The target was the bacterial transcription antitermination protein NusB: MADDNQSGGQTASKGKAKKDRGLTFRARTTARLGAVQVLYQLMMNPDRQVEAAVRDFLEQPPPVDPDAEQDATLVPPATELLSKIVRGVHAGSEDLDSMIDGQVTGPWNAERIEPLLRCLLRAGAYELLNHSQFDSSLLIKEYMTVTDGFFSEKEPKLVNAVMDRLAKQLRG

The starting binder was a nanobody: QVQLVESGGGLVQPRGSLRLSCAASGFTVSNYNMSWYRQAPGKEREMVSTIFRKYGFRNYSDSVKGRFTISRDNAKNTVYLHMNSLKPEDTAVYYCNAETSSENPWGQGTQVTVSS

A model of the two together, with the target as the first chain:
């Protein structure tokens, strides 16, 4: 079970001078939000290098959390998790797409999955396949939170269905 | 009714600056991914910048990165594109778009012309 969502070795309590605790997310959740954004950036800018895209994202100031009181920002991302998701998805996106598309049923059309939603589903599928240290129920809950960061309409139902089916297939 | 109205375009000298505004009505801009696109004569419409739903992560095309900044003012329900270091190749009609809405509305566009 995840304990504290402070990024990278928080047991040392390094850098706590900026402790504004209006934040609602753990560092892993910020990493997943960031990974989807970076993957989308790479998709829209195909000549950009993966390492540069990750670095540029990590060097930006954290965004403000609109659900937090005052001007609190998101907790900085867990950098290693962000990097693993981005690199893993970028290196194996065709295989991840095959798994995702195999789970798209009913009124959805795999061909018409929007690019940003595709990036999100790739990240979720990648973690279900490769991050066995996280329970599938934890990952599904995390990716529902991530989906809320990017979509407000019908997409959460699709993400939940695809990830639930993949979890049963891959972990079950 | 969902509407987007772009403004702030005009004629500007090279290396000049402009701020474009996209005023939204009928929906809340922080609930949608909001993008600027541009279309130069004879070219396809291309993405310039996106500010993502809720937390406001930002994306820029390589051609504008470092020169343009997208921002959002939730109190005014408005998205901005701050354009600096303008070049003749930035000449285009600029469009605002709300991505992932059921209608994906576009505005009418605002002309930016960078003289040589």
């Amino acid at each position: 079970m995840a304990d504290d969502n402070q990024s990278g070795g928080q047991t040392a309590s390094k850098g706590k001078a900026k402790k504004d605790r209006g934040l609602t997310f753990r560092a892993r959740t910020t990493a997943r939000l960031g990974a989807v954004q970076v993957l989308y950036q790479l998709m829209m800018n195909p000549d950009r290098q993966v390492e540069a895209a990750v670095r540029d994202f990590l060097e930006q100031p954290p965004p403000v959390d609109p659900d937090a009181e005052q001007d609190a920002t998101l907790v900085p991302p867990a950098t290693e998790l962000l990097s693993k998701i981005v690199r893993g998805v970028h290196a194996g996106s065709e295989d991840l797409d095959s798994m995702i598309d195999g789970q798209v049923t009913g009124p959805w059309n795999a061909e018409r999955i929007e690019p940003l939603l595709r990036c999100l589903l790739r990240a979720g599928a990648y973690e279900l396949l490769n991050h066995s240290q996280f329970d599938s129920s934890l990952l599904i809950k995390e990716y529902m939170t991530v989906t809320d960061g990017f979509f407000s309409e019908k997409e959460p139902k699709l993400v939940n269905a695809v990830m639930d089916r993949l979890a049963k297939q891959l972990r079950g | 009714q969902v509407q987007l109205v772009e403004s702030g375009g005009g004629l500007v000298q090279p290396r000049g600056s402009l701020r474009l505004s996209c005023a939204a009505s009928g929906f809340t801009v922080s609930n949608y991914n909001m993008s600027w696109y541009r279309q130069a004569p004879g070219k396809e419409r291309e993405m310039v910048s996106t500010i993502f739903r809720k937390y406001g992560f930002r994306n820029y095309s390589d051609s504008v990165k470092g020169r343009f900044t997208i921002s959002r003012d939730n109190a005014k329900n408005t998205v901005y594109l701050h354009m600096n270091s303008l070049k003749p190749e930035d000449t285009a009609v600029y469009y605002c778009n709300a991505e992932t809405s059921s209608e994906n509305p576009w505005g009418q566009g605002t002309q930016v012309t960078v003289s040589s």

The site combined helical target residues, including L33, Q37, Y40, Q41, M44, L116 and D148 to F150, with loop residues such as N45, P63 to D67, L74 and F151 to E153. Residues are numbered sequentially along each chain, not by an antibody convention. All structures and binding effects here are model predictions, and experiments might disagree.

## Candidate 1: Y55→E and F57→D

In the binder's CDR2, Y55 lay against target L33, L74 and G149, and F57 against target L33, Q37, P63, L74 and the target's own F57. Together, Y55→E and F57→D amounted to a large predicted downgrade in binding. No reliable pose emerged. Charged carboxylates probably suited this largely nonpolar patch poorly, although neither replacement was tested alone.

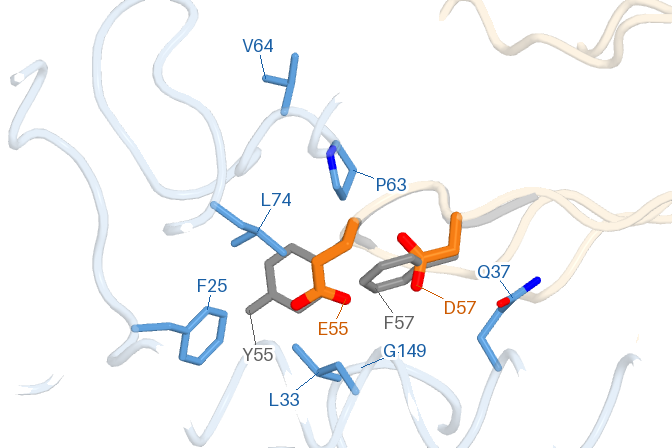
Y55→E and F57→D laid onto the earlier pose near target L33, Q37 and L74, with old side chains gray, new ones orange and target residues blue. In every panel, a dashed line is a polar contact in that particular model; only those that persist from model to model count as bonds in the text.

## Candidate 2: N33→V and K54→V

N33 in CDR1 hydrogen-bonded to the backbone of target F150, while K54 in CDR2 formed a salt bridge with target D148 and touched G149. Set against the starting design, the double valine variant was a far weaker predicted binder. It could not be placed with confidence. Valine's side chain offers neither a hydrogen bond nor a charge, so either loss might have been responsible.

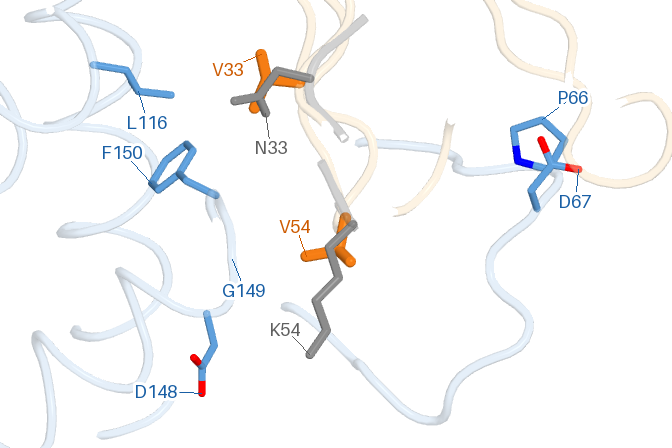
N33→V and K54→V, with target D148, G149 and F150.

## Candidate 3: R53→F and Y55→Q

R53 in CDR2 formed a salt bridge with target D148, hydrogen-bonded to the backbones of D148 and F151, and lay along G149 to S152. Y55 covered target L33, L74 and G149. The model suggested that R53→F with Y55→Q left affinity far lower. The binding geometry was again uncertain. Phenylalanine could not reproduce arginine's polar bonds, and glutamine offered less nonpolar surface than tyrosine; both may have mattered.

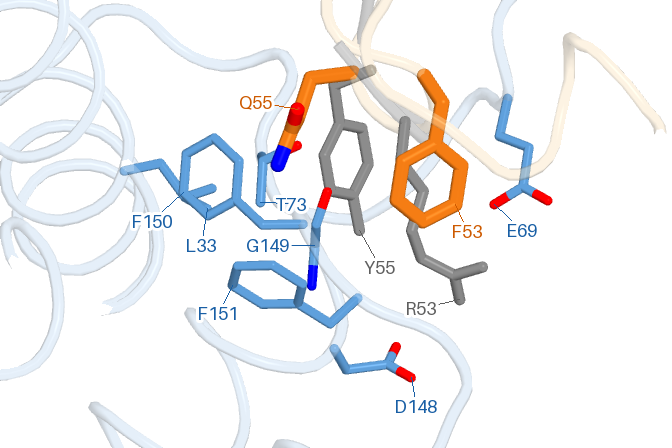
R53→F and Y55→Q, with target L33 and D148 to F151.

## Candidate 4: N59→Y

N59 in CDR2 touched and hydrogen-bonded to target Q41. The N59→Y variant was predicted to bind better, and it became the best design so far. The tyrosine rested against target Y40, Q41 and M44 and hydrogen-bonded to N45, while binder F57 gained contact with target F150. The larger ring apparently covered helical surface that asparagine could not reach, yet still offered a polar tip.

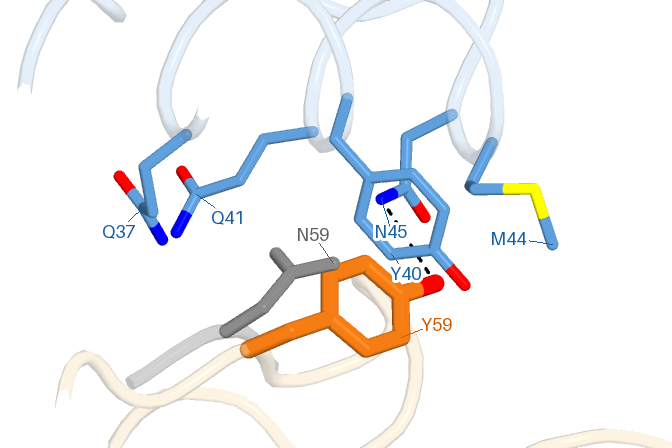
N59→Y, with target Y40, Q41, M44 and N45.

## Candidate 5: Y59→R

The newly installed Y59 spanned target Y40, Q41, M44 and N45. With Y59→R, the binder was a much weaker prospect in the model than candidate 4. Arginine touched and hydrogen-bonded to Y40 alone, and the pose shifted, separating binder F52 from Y40 and breaking the bond from binder Y32 to target E153. A flexible, charged chain seemed a poor substitute for a flat ring.

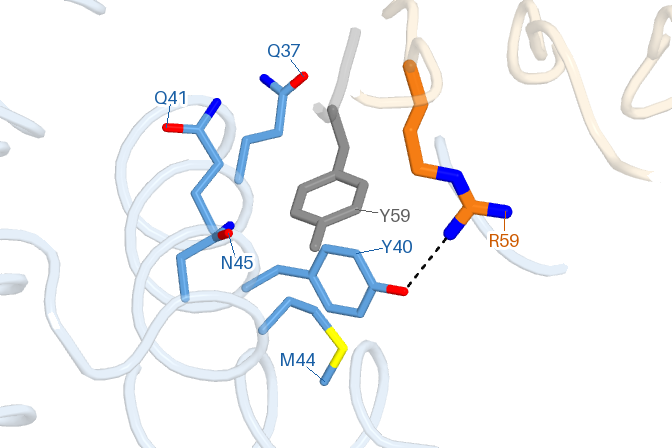
Y59→R, with target Y40, Q41, M44 and N45.

## Candidate 6: S102→Y

In candidate 4, S102 in CDR3 only grazed target E153. On replacement with tyrosine, predicted binding deteriorated sharply. Y102 did lie against E153 and hydrogen-bond to it, but binder F57 lost target F150, and binder R58 lost a backbone hydrogen bond to Q41. Accommodating the ring may have disturbed more valuable contacts elsewhere.

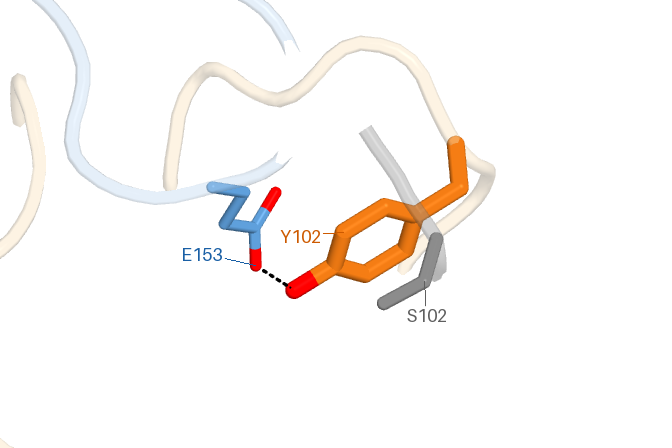
S102→Y beside target E153, with the old binder laid onto the new pose.

## Candidate 7: F52→Y and S101→Y

F52 in CDR2 nestled against target Y40, L116 and F150. S101 in CDR3 hydrogen-bonded to target E153 and touched K154. The pairing of F52→Y and S101→Y was a severe downgrade in computed binding. Y52 lost Y40, and Y101 touched E153 without hydrogen-bonding to it. A hydroxyl in a nonpolar cluster or added bulk in CDR3 could each have explained the decline.

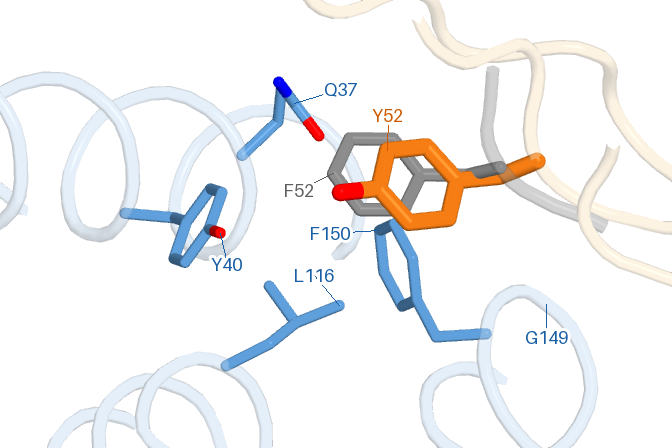
F52→Y, with target Y40, L116 and F150.

## Candidate 8: Y55→F

Binder Y55 sat against target L33, L74 and G149, with no hydrogen bond apparent. Compared with candidate 4, the Y55→F variant was a stronger predicted binder and was carried forward. Phenylalanine kept those neighbours and added a backbone hydrogen bond to target D65, while framework Y60 and D62 gained bonds to target Q41. The hydroxyl seemed dispensable, and the benefit may have come from a small resettling of the interface.

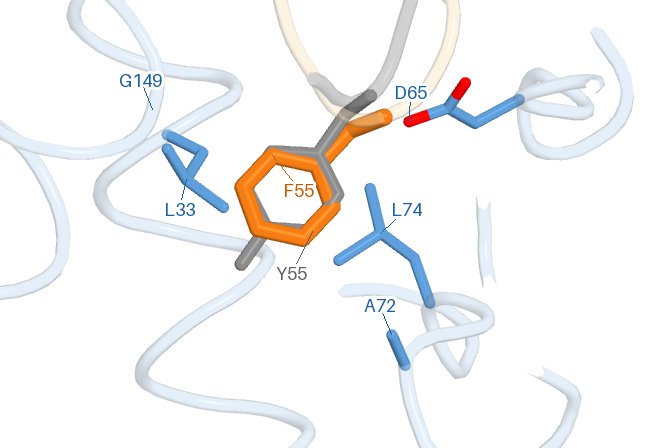
Y55→F, with target L33, D65, L74 and G149.

## Candidate 9: K54→R

Binder K54 lay against target D148 and G149, forming a salt bridge with the aspartate. The model suggested that K54→R left affinity about where it was, so lysine stayed. Arginine preserved the bridge and added another to target D71, but binder S101 loosened its hold on E153. Either positive side chain appeared to serve.

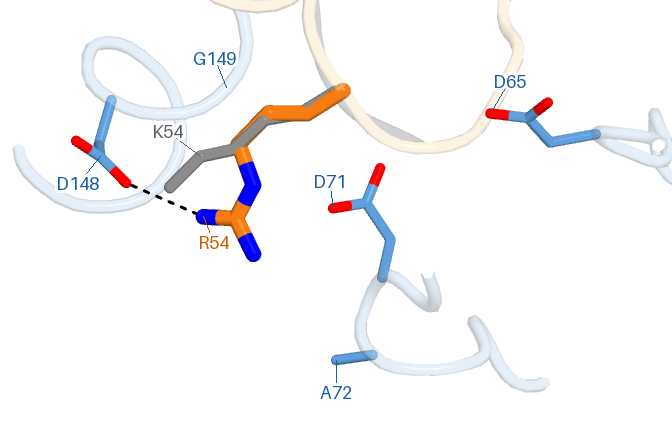
K54→R, with target D71, D148 and G149.

## Candidate 10: T100→V

T100 in CDR3 made only glancing contact with target E153. The T100→V variant was predicted to bind about as well as candidate 8 and was not retained. Valine was equally peripheral, so exchanging a hydroxyl for a methyl group probably altered little that the target encountered.

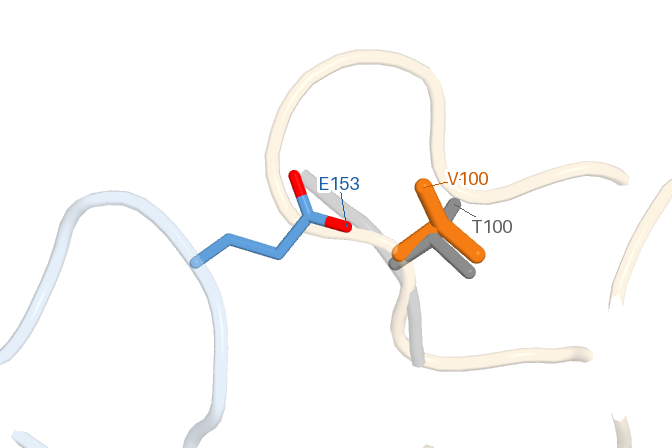
T100→V, with target E153.

## Candidate 11: R58→K and S101→G

R58 in CDR2 hydrogen-bonded to target Q37 through its backbone, while S101 bonded to target E153 and touched K154. With R58→K and S101→G, the binder was comparable in the model to candidate 8, which remained the best design so far. K58 merely brushed Q37 and D65, and G101 scarcely reached E153. The lost bonds seemed inessential, unless opposing effects of the two replacements cancelled.

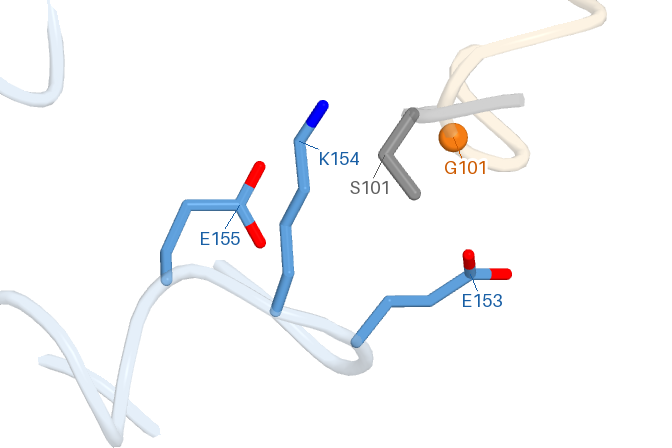
S101→G, with target E153, K154 and E155.

## Candidate 12: F55→Y and R58→A

Binder F55 touched target L33, L74 and G149 and made a backbone hydrogen bond to D65; R58 made one to target Q37. With F55→Y and R58→A together, predicted binding improved, and both were carried forward. Y55 kept only L33 and L74, and A58 hardly met Q37, so the contacts did not explain the gain. However, this design differed from candidate 4 only by R58→A, which implied that alanine helped when position 55 was tyrosine.

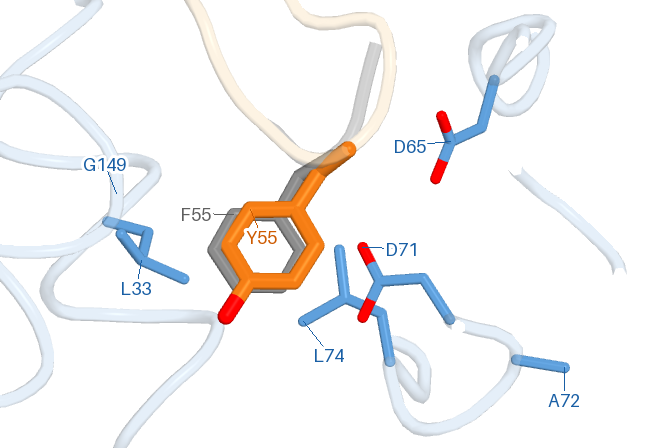
F55→Y, with target L33, D65, L74 and G149.

## Candidate 13: K54→Q

In candidate 12, K54 still paired with target D148 and touched G149. The replacement K54→Q was a major downgrade in predicted binding. Glutamine hydrogen-bonded to D148 and made a backbone bond with G149, but the salt bridge disappeared, as did the contact between binder F57 and target F150. Since arginine had been tolerated, positive charge was probably what this position needed.

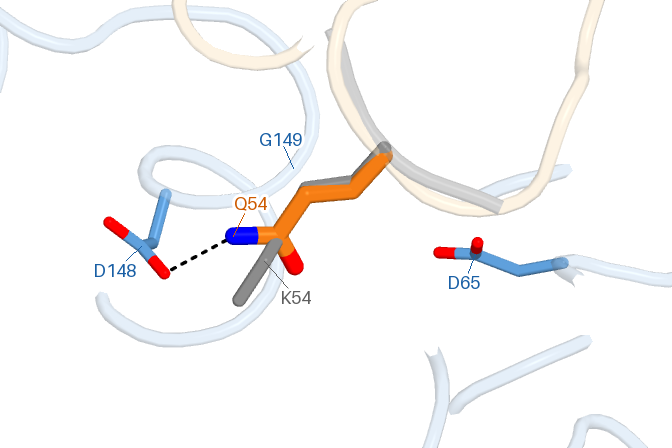
K54→Q, with target D148 and G149.

## Candidate 14: G56→P and Y59→D

G56 in CDR2 skimmed the target loop from P63 to P66, and Y59 covered target Y40, Q41 and M44 and bonded to N45. Against the best design so far, the G56→P, Y59→D variant was a far weaker predicted binder. Proline touched L74 and aspartate hydrogen-bonded to Q37 and Q41, but binder F57 lost target L33 and Q37. Proline may have strained the loop, or the missing tyrosine ring may have been enough.

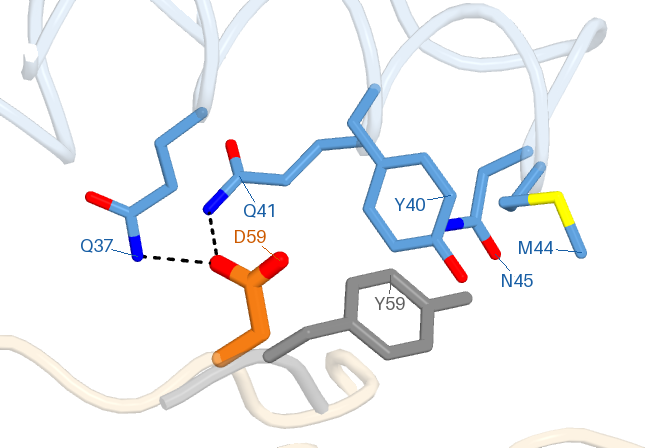
Y59→D, with target Q37, Y40, Q41, M44 and N45.

## Candidate 15: F52→Y

Binder F52 still sat among target Y40, L116 and F150. The model suggested that F52→Y, this time alone, left affinity far lower than in candidate 12. As in candidate 7, the ring lost Y40 and binder Y32 lost its bond to target E153; binder N31 also lost its bond to S152. The hydroxyl probably fitted poorly in this nonpolar cluster and displaced the neighbouring CDR1.

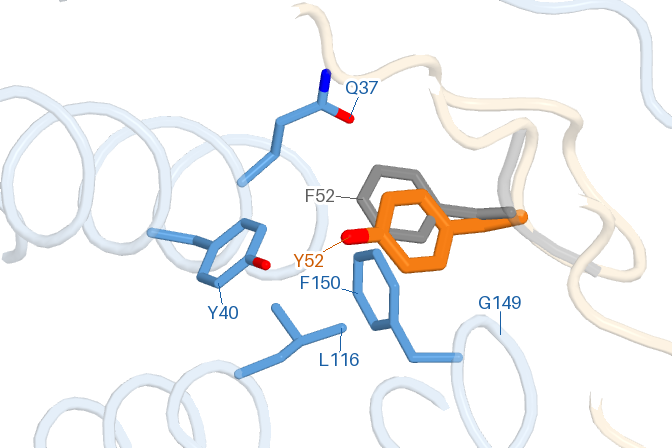
F52→Y, with target Y40, L116 and F150.

## The resulting design

Candidate 12 was the best overall: QVQLVESGGGLVQPRGSLRLSCAASGFTVSNYNMSWYRQAPGKEREMVSTIFRKYGFAYYSDSVKGRFTISRDNAKNTVYLHMNSLKPEDTAVYYCNAETSSENPWGQGTQVTVSS

It differed from the start only by R58→A and N59→Y. Its interface was modelled with confidence, and its predicted binding was far better than that of the starting design.

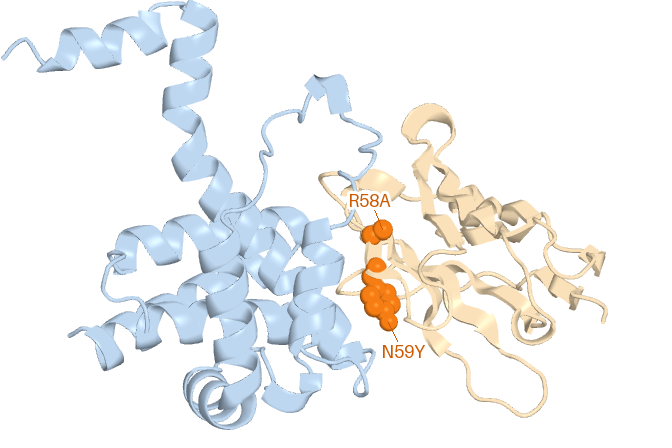
The final complex, with the target pale blue, the binder pale orange and side chains that differ from the start as orange spheres.

## What the target wanted

The predictions favored an aromatic CDR2 flanked by positive charge. Binder position 52 suited phenylalanine against target Y40, L116 and F150, while position 59 suited tyrosine across Y40, Q41, M44 and N45. Position 55 accepted either ring beside L33 and L74, and position 54 called for lysine or arginine opposite D148. Alanine was favored at 58, for reasons the contacts did not reveal.

Binder N33, R53 and F57 also carried the modelled interface, through a bond to the target backbone, a salt bridge and nonpolar packing respectively. Keeping them appeared prudent, although each was changed only alongside another residue.

The predictions disfavored tyrosine at 52 or 102, loss of charge at 54, arginine at 59, and acidic pairs at 55 and 57. Additional hydrogen bonds seemed a poor trade wherever they came at the cost of aromatic packing or the charge pairing with target D148.